The binder covers a patch of the Knr4/Smi1-like domain-containing protein from Streptomyces formed by a helix and the loops and strands beside it. The helix presents three arginines alongside an isoleucine, a leucine and a phenylalanine, while a nearby loop carries another arginine between two glycines.

Target sequence: MHPAVERLTELVAPGPPRFRDWPAAERELGTTLPTDYRQLVETYGGGIFDETLWLLDPACPDDDYHLLAQAVRRAEILERLWEFEARPVQLEEPGTKVLPWAYIEGTGAMLYWLVKPEQEPDEWTVMFNEGRGPLWEHHHAHCASFLLAVLTRQGGTEYFPELPAAQHQFDSNDAILGQ

Starting design, a helical minibinder of 73 residues: VDLKAAVDSASSERELVRALPEVARELLDEGDDDMFNVAYRVYVPASEELDEPDDDAEAQFAELLERYERRRR

Predicted starting complex, target first:
Amino acid sequence: MHPAVERLTELVAPGPPRFRDWPAAERELGTTLPTDYRQLVETYGGGIFDETLWLLDPACPDDDYHLLAQAVRRAEILERLWEFEARPVQLEEPGTKVLPWAYIEGTGAMLYWLVKPEQEPDEWTVMFNEGRGPLWEHHHAHCASFLLAVLTRQGGTEYFPELPAAQHQFDSNDAILGQ
Amino acid sequence: VDLKAAVDSASSERELVRALPEVARELLDEGDDDMFNVAYRVYVPASEELDEPDDDAEAQFAELLERYERRRR
Repeated sequence: MHPAVERLTELVAPGPPRFRDWPAAERELGTTLPTDYRQLVETYGGGIFDETLWLLDPACPDDDYHLLAQAVRRAEILERLWEFEARPVQLEEPGTKVLPWAYIEGTGAMLYWLVKPEQEPDEWTVMFNEGRGPLWEHHHAHCASFLLAVLTRQGGTEYFPELPAAQHQFDSNDAILGQ
Repeated sequence: VDLKAAVDSASSERELVRALPEVARELLDEGDDDMFNVAYRVYVPASEELDEPDDDAEAQFAELLERYERRRR
């Protein structure tokens, strides 16, 4: 198990492990996915940490929290946005793009991977965009390490509520969306 | 609702600021939360360029933001 995912399970108890057809998801997306992300989803499934950070899932029944649907939707929205403002400097290199992996509930803010075409997915780092404002932040962390840093209050962004110091929770898509 | 058309047809920042609340409202009415957020991002710098605030536009966006934040039911 990826070290950051193992550390997360010590903070937030996972439910039963989940299977995903990663080859099918990766074929549809057009890229392989980071090992830490795949293990996060297999460990927790899609769902929300601390009522704040919604992990996208290729098996989610709701497009708003579905990894592949959001990959398409975010690319469309960003192209519309860039009709009105400049790209962040991290996206100025040809072939560089973002892929979403999590949503900050209630805010329009998104967490992305910064994807460079010749970079291995396990090396992708995190980009944050606040949604309703011009801020982009580049975080030199992988997605599971970023999530761990947020929950342990050793990093993250100032643009979402400070999470509790202890007694973190995860609510799965099955529990929230299955109603 | 066409945000680009509204931006292209405005002849000044004040015209844009006055047009954007209706565009943003229509986007929320259609459930297009993402394009609402884009419309807000266009509004903010345009509003900051004004010599004096447009109180009506500010009030409309304050209402729309409250509405956006409540829609997760």

All structures and outcomes here come from computation, with nothing measured in the lab. Each round mutates the parent, meaning the best design so far, and is compared with it.

## Round 1: Val7 and Tyr40

For the variant with Val7 to Glu and Tyr40 to Phe, predicted binding affinity declines sharply. In the parent, Val7 on the first helix rests against target Phe84, and Tyr40 on the third lies against target Arg132. The variant cannot be placed reliably on the target, so its contacts are unknown. A carboxylate is probably a poor neighbour for the phenyl ring, but either mutation could be responsible.

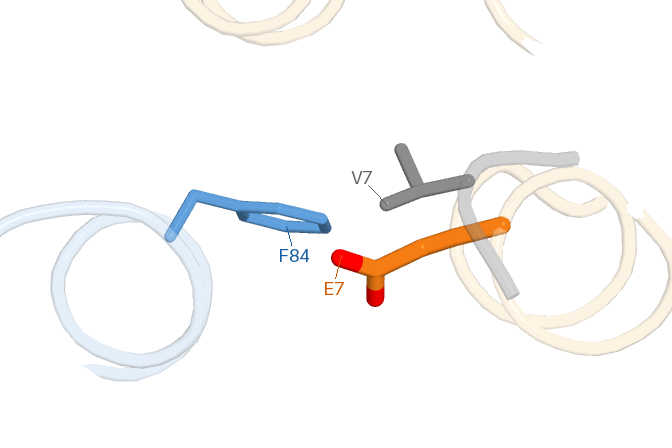
Val7 to Glu beside target Phe84, with the old side chain in gray, the new one in orange and the target in blue. Here and below, any dashes link polar atoms that lie close in one sampled model; some don't hold up in repeat predictions, and the text doesn't count them.

## Round 2: Asp32 and Ala62

With Asp32 to Glu and Ala62 to Glu, the modelled interface binds better. Binder Asp32, in a loop, forms a salt bridge with target Arg73 that the longer glutamate does not keep. Position 62, on the binder's fourth helix, makes no lasting contact before or after. The contacts do not explain the gain. Both mutations are carried forward.

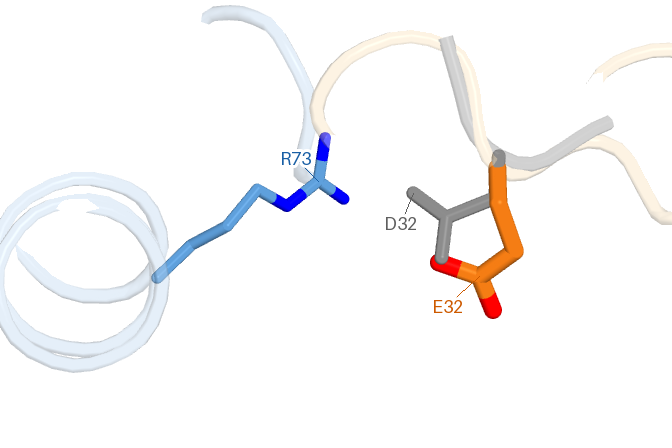
Asp32 to Glu, shown with target Arg73.

## Round 3: Lys4, Pro45 and Ala46

The variant with Lys4 to Glu, Pro45 to Ala and Ala46 to Leu shows improved predicted binding. Lys4 lies against target Glu83 and Phe84, whereas Glu4 forms a salt bridge with target Arg80. On the third helix, the new Ala45 and Leu46 both reach target Phe84, as does binder Leu16, although binder Leu3 lets go of it.

Charge pairing and a fuller nonpolar pocket around the ring plausibly help, and removing a proline may steady the helix. Their shares cannot be separated, and all three mutations enter the parent.

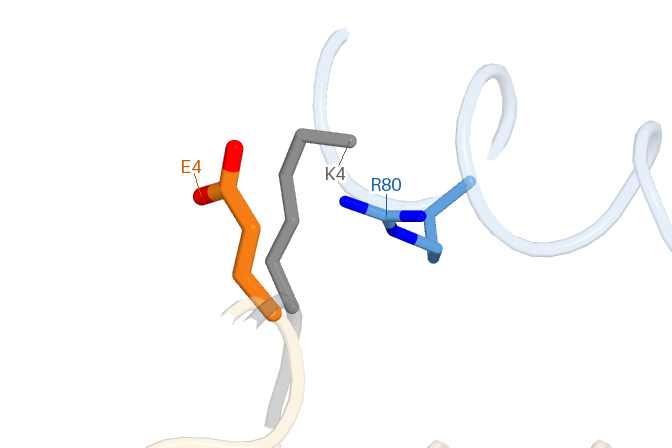
Lys4 to Glu near target Arg80, with the old binder laid onto the new pose.

## Round 4: Arg41, Ala45 and binder Arg73

For the variant with Arg41 to Thr, Ala45 to His and binder Arg73 to Asn, computed affinity falls steeply. From the third helix, Arg41 forms a salt bridge with target Glu85 and hydrogen bonds to target Asn129 and the backbone of Glu130 and Gly133. The short threonine still bonds to that loop's backbone but loses the Glu85 and Asn129 links, a likely cost. Binder His45 touches target Glu85 instead of Phe84, and the binder's last residue stays off the interface. The parent is kept.

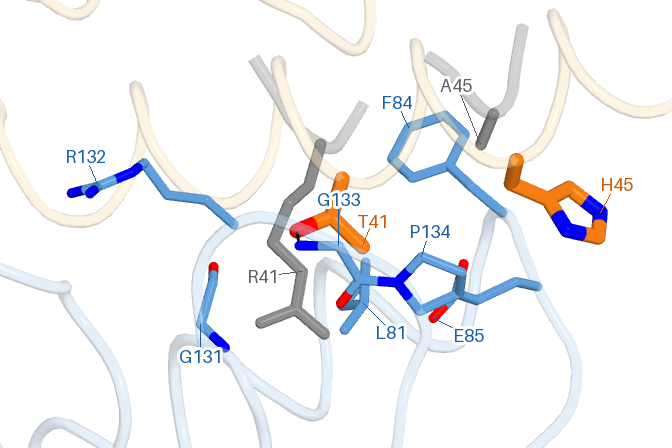
Arg41 to Thr and Ala45 to His, with target Leu81, Phe84, Glu85 and Gly131 through Pro134.

## Round 5: Leu16 and Arg41

With Leu16 to Val and Arg41 to Lys, the interface is predicted to bind worse. Val16, on the second helix, no longer reaches target Phe84. Lys41 keeps the positive charge and the hydrogen bonds, yet loses the salt bridge to target Glu85 and the contact with target Arg132. This suggests that one amino group cannot serve as many partners as arginine's broad guanidinium, though the shorter residue 16 may also matter.

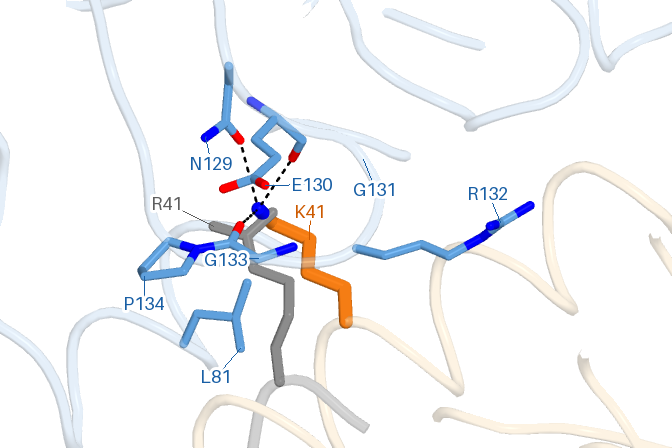
Arg41 to Lys, with target Leu81 and Asn129 through Pro134.

## Round 6: Asp34, Asn37 and Arg72

The variant with Asp34 to Gln, Asn37 to Glu and Arg72 to Thr shows greatly reduced binding in the model. Asp34, early in the third helix, pairs with target Arg73 and Arg74. Glutamine trades those salt bridges for hydrogen bonds to target Gln70, Arg74 and the Asp64 backbone. Binder residue 37 moves from target Arg132 to Tyr103 and Gly108, and residue 72 loses its hydrogen bond to the backbone of target Gly106. The new hydrogen bonds apparently fail to repay these losses.

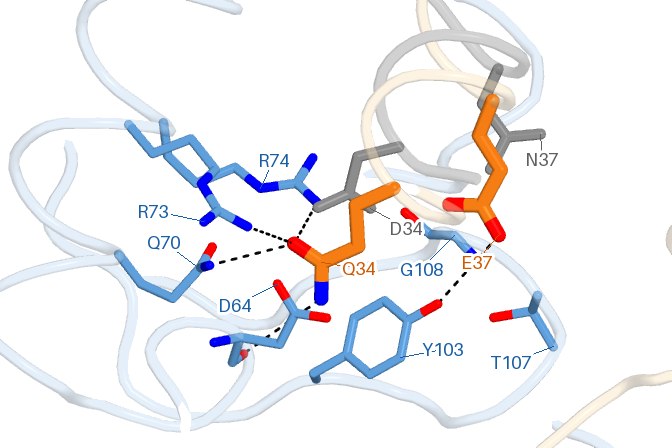
Asp34 to Gln and Asn37 to Glu, with target Asp64, Gln70, Arg73, Arg74, Tyr103 and Gly108.

## Round 7: Val7 and Val42

For the variant with Val7 to Ile and Val42 to Ile, predicted affinity improves. Both positions stay against target Phe84, and Ile7 also reaches target Arg80. Isoleucine adds one carbon while keeping valine's branched, nonpolar character, so the pair probably fills the space around the ring more snugly. Binder Asn37 loses a hydrogen bond to target Arg132, but this variant becomes the parent.

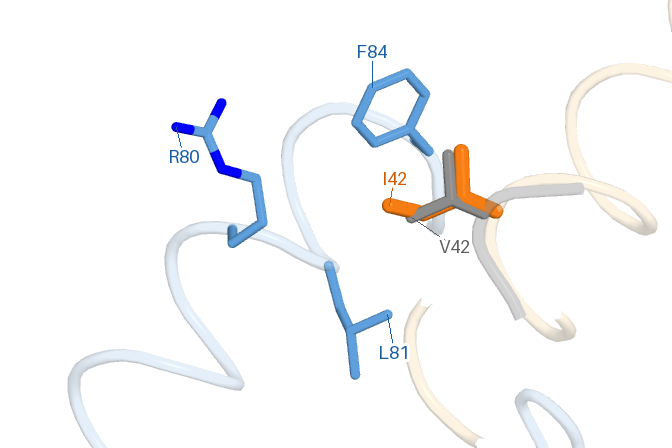
Val42 to Ile, with target Arg80, Leu81 and Phe84.

## Round 8: Asp34, Leu65 and Arg72

With Asp34 to Leu, Leu65 to Tyr and Arg72 to Ser, the modelled interface binds about the same. Leu34 gives up both salt bridges and lies against target Arg73, Arg74 and Ile77. Binder residue 65 only grazes target Arg132 in either form, and Ser72 loses hold of target Gly106. Nonpolar packing may make up for the missing polar contacts, so a charge at binder position 34 appears replaceable. The parent stays as it is.

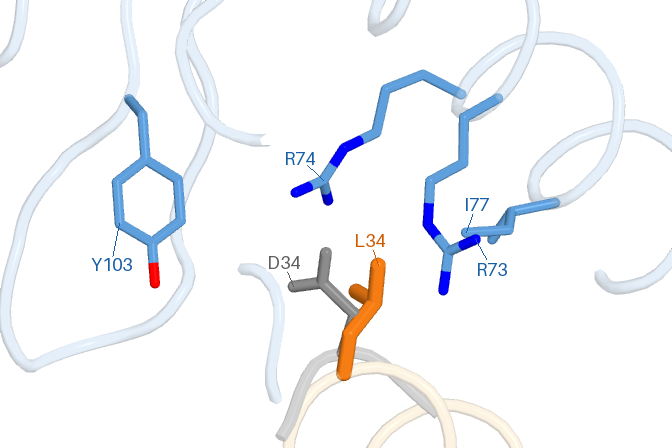
Asp34 to Leu, with target Arg73, Arg74, Ile77 and Tyr103.

## Round 9: Asp34 and Tyr40

The variant with Asp34 to Tyr and Tyr40 to Gln shows much weaker predicted binding. Tyr34 touches target Arg74 and Ile77 but has neither aspartate's salt bridges nor leucine's contact with target Arg73. Gln40 hardly meets target Arg132, where the parent offers an aromatic face well suited to arginine. Either loss could account for the drop.

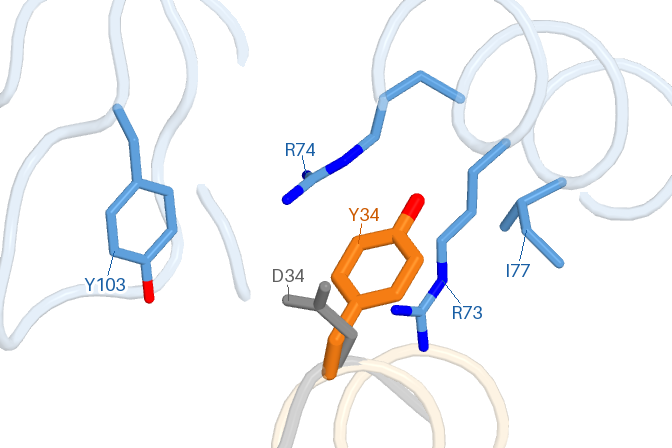
Asp34 to Tyr, with target Arg73, Arg74, Ile77 and Tyr103.

## Round 10: Phe36 and Arg72

For the variant with Phe36 to Gln and Arg72 to Val, expected affinity declines sharply, and no dependable binding arrangement emerges. In the parent, Phe36 only brushes target Arg132, while Arg72 bonds to the backbone of target Gly106. Round 8 tolerates losing that bond, so the contacts explain little. Phe36 may support the binder's own fold, or valine may suit the fourth helix poorly.

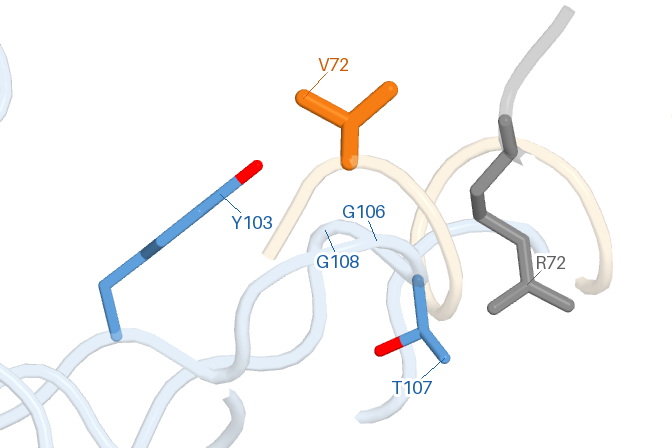
Arg72 to Val near target Tyr103 and Gly106 through Gly108, with the variant laid onto the parent's pose.

## Round 11: Glu4, Ala19 and Tyr40

With Glu4 to Arg, Ala19 to Leu and Tyr40 to Phe, the interface is computed to bind far worse. The salt bridge to target Arg80 gives way to two positive charges close together. Binder residue 19 stays clear of the target, and Phe40 preserves the packing against target Arg132. Repulsion is the most visible explanation, though the added bulk at 19 or the missing hydroxyl at 40 could contribute.

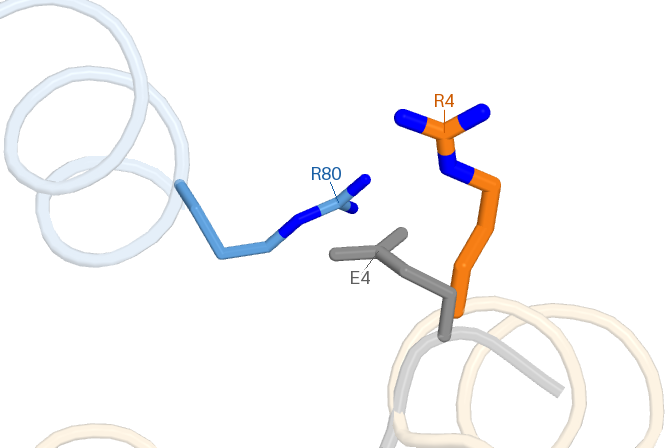
Glu4 to Arg, shown with target Arg80.

## Round 12: Asp34, Arg41 and Leu46

The variant with Asp34 to His, Arg41 to Gly and Leu46 to Pro shows severely reduced predicted binding. Its placement is too uncertain to read contacts from. The replaced side chains supply the salt bridges to target Arg73 and Arg74, the network around target Glu85 and part of the cover on target Phe84. Glycine and proline also tend to destabilise helices, so the third helix itself may suffer.

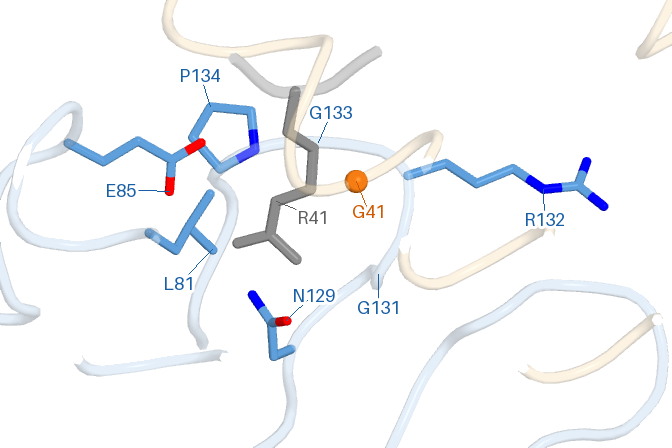
Arg41 to Gly, with target Leu81, Glu85, Asn129 and Gly131 through Pro134.

## Round 13: Glu32 and Leu46

For the variant with Glu32 to Trp and Leu46 to Val, modelled affinity declines. Glu32 only skims target Arg73, and tryptophan finds no stable partner. Val46 still meets target Phe84, while binder Asp34 loses its packing against target Arg73. Valine's shorter reach and weaker helix preference may cost something, as may a large unpartnered aromatic in the loop.

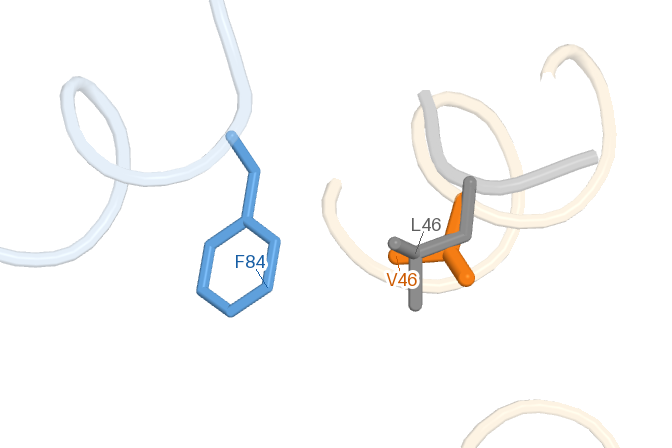
Leu46 to Val, shown with target Phe84.

## Round 14: Leu16 and Leu65

With Leu16 to Arg and Leu65 to His, the interface is predicted to bind much worse. Binder residue 16 loses its contact with target Phe84, and binder Ile7 slips off target Arg80. His65 is as marginal to target Arg132 as the leucine it replaces. The likelier cause is a charge disturbing the nonpolar cluster around the target's ring.

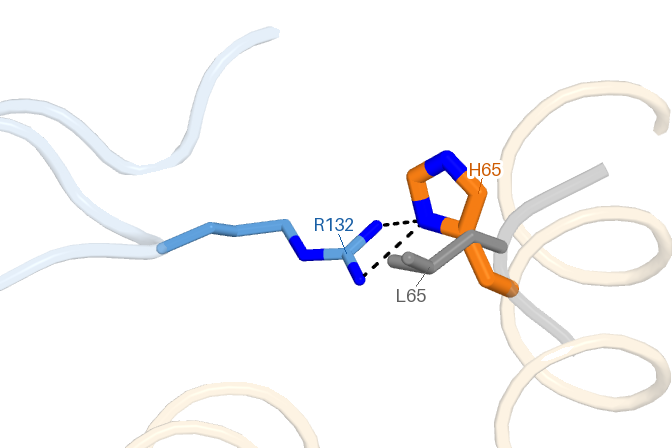
Leu65 to His, shown with target Arg132.

## Round 15: Arg41 and Ala45

The variant with Arg41 to Tyr and Ala45 to Ser shows far weaker computed binding. Tyr41 lies broadly across target Leu81, Glu85 and Arg132 through Pro134, but makes none of arginine's polar bonds. Ser45 leaves target Phe84 for a hydrogen bond with Glu85. Filling this site with bulk appears insufficient.

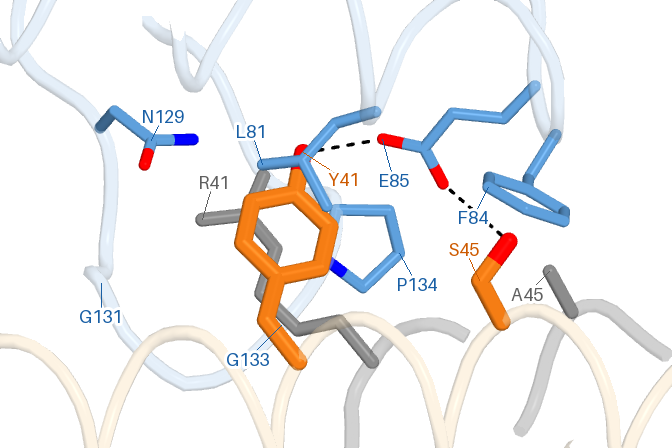
Arg41 to Tyr and Ala45 to Ser, with target Leu81, Phe84, Glu85, Asn129, Gly133 and Pro134.

## Round 16: Glu4 and Leu46

For the variant with Glu4 to Arg and Leu46 to Ala, predicted affinity drops steeply, and the model settles on no trustworthy complex. The parent uses these positions to pair with target Arg80 and cover target Phe84. Reversing the charge and trimming the leucine probably undo two contacts gained in round 3.

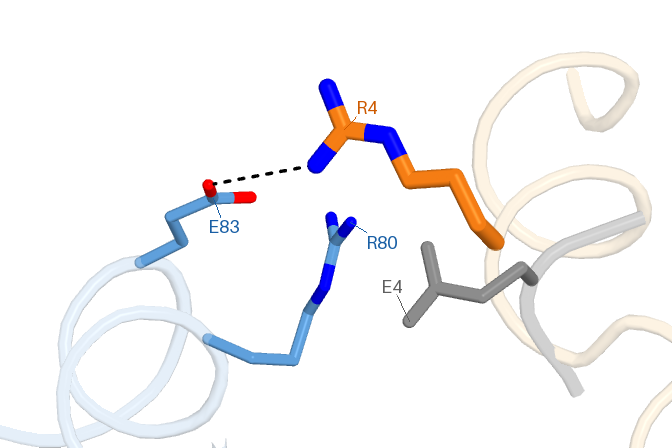
Glu4 to Arg, with target Arg80 and Glu83.

## Round 17: Arg41 and Tyr68

With Arg41 to Gln and Tyr68 to His, the modelled interface binds far worse. Gln41 hydrogen bonds to target Glu85 and the Gly133 backbone, but lacks the salt bridge and the links to target Asn129 and Glu130. On the fourth helix, His68 replaces packing against target Arg132 with a hydrogen bond. Neutral glutamine seems only a partial substitute for arginine, though the lost tyrosine may share the blame.

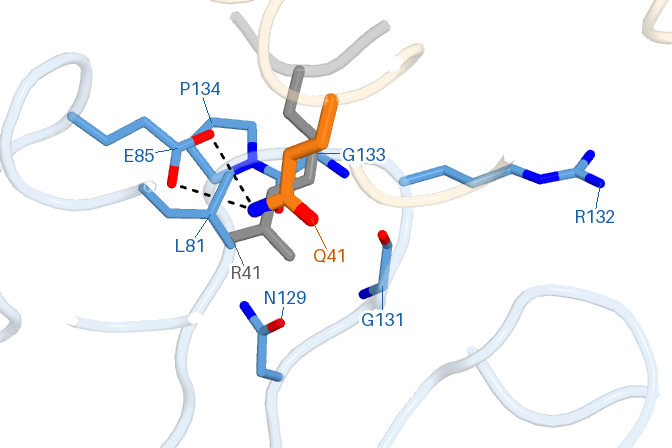
Arg41 to Gln, with target Leu81, Glu85, Asn129 and Gly131 through Pro134.

## The resulting design

The best design is the round 7 variant, which is predicted to bind far better than the start and has a confidently modelled interface. It carries Lys4 to Glu, Val7 to Ile, Asp32 to Glu, Val42 to Ile, Pro45 to Ala, Ala46 to Leu and Ala62 to Glu.

Final sequence: VDLEAAIDSASSERELVRALPEVARELLDEGEDDMFNVAYRIYVALSEELDEPDDDAEAQFEELLERYERRRR

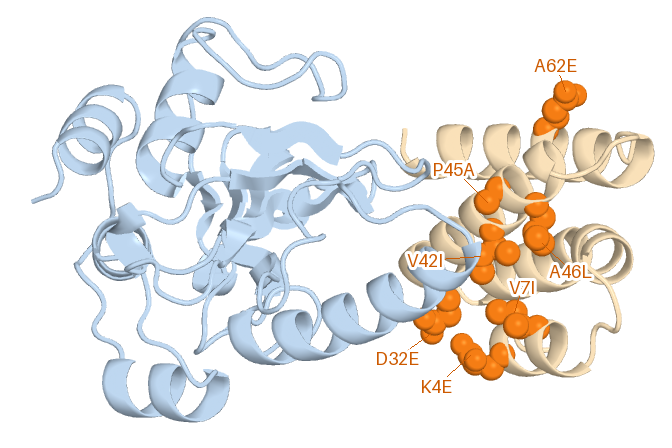
The whole final complex, with the target in pale blue, the binder in pale orange and side chains that differ from the start as orange spheres.

## What this target wants

Every round combines mutations, so preferences at single positions are inferences. The predictions favor a nonpolar pocket around target Phe84, built from binder Ile7, Leu16, Ile42, Ala45 and Leu46, with binder Val38 covering target Ile77 and Leu81. They also favor arginine at binder position 41, which links target Glu85, Asn129 and the neighbouring loop backbone. Every variant lacking it fares worse, even the one with lysine.

Among the target's arginines, Arg80 is best met by glutamate at binder position 4. Target Arg73 and Arg74 suit aspartate at binder position 34, though leucine appears tolerable. Target Arg132 is served by binder Asn37, the rings of Tyr40 and Tyr68, and the charge of Glu69.

The predictions argue against a positive charge facing target Arg80, charged or smaller side chains in the pocket around target Phe84, and glycine or proline in the third helix. They also caution against trading packing or salt bridges for extra hydrogen bonds.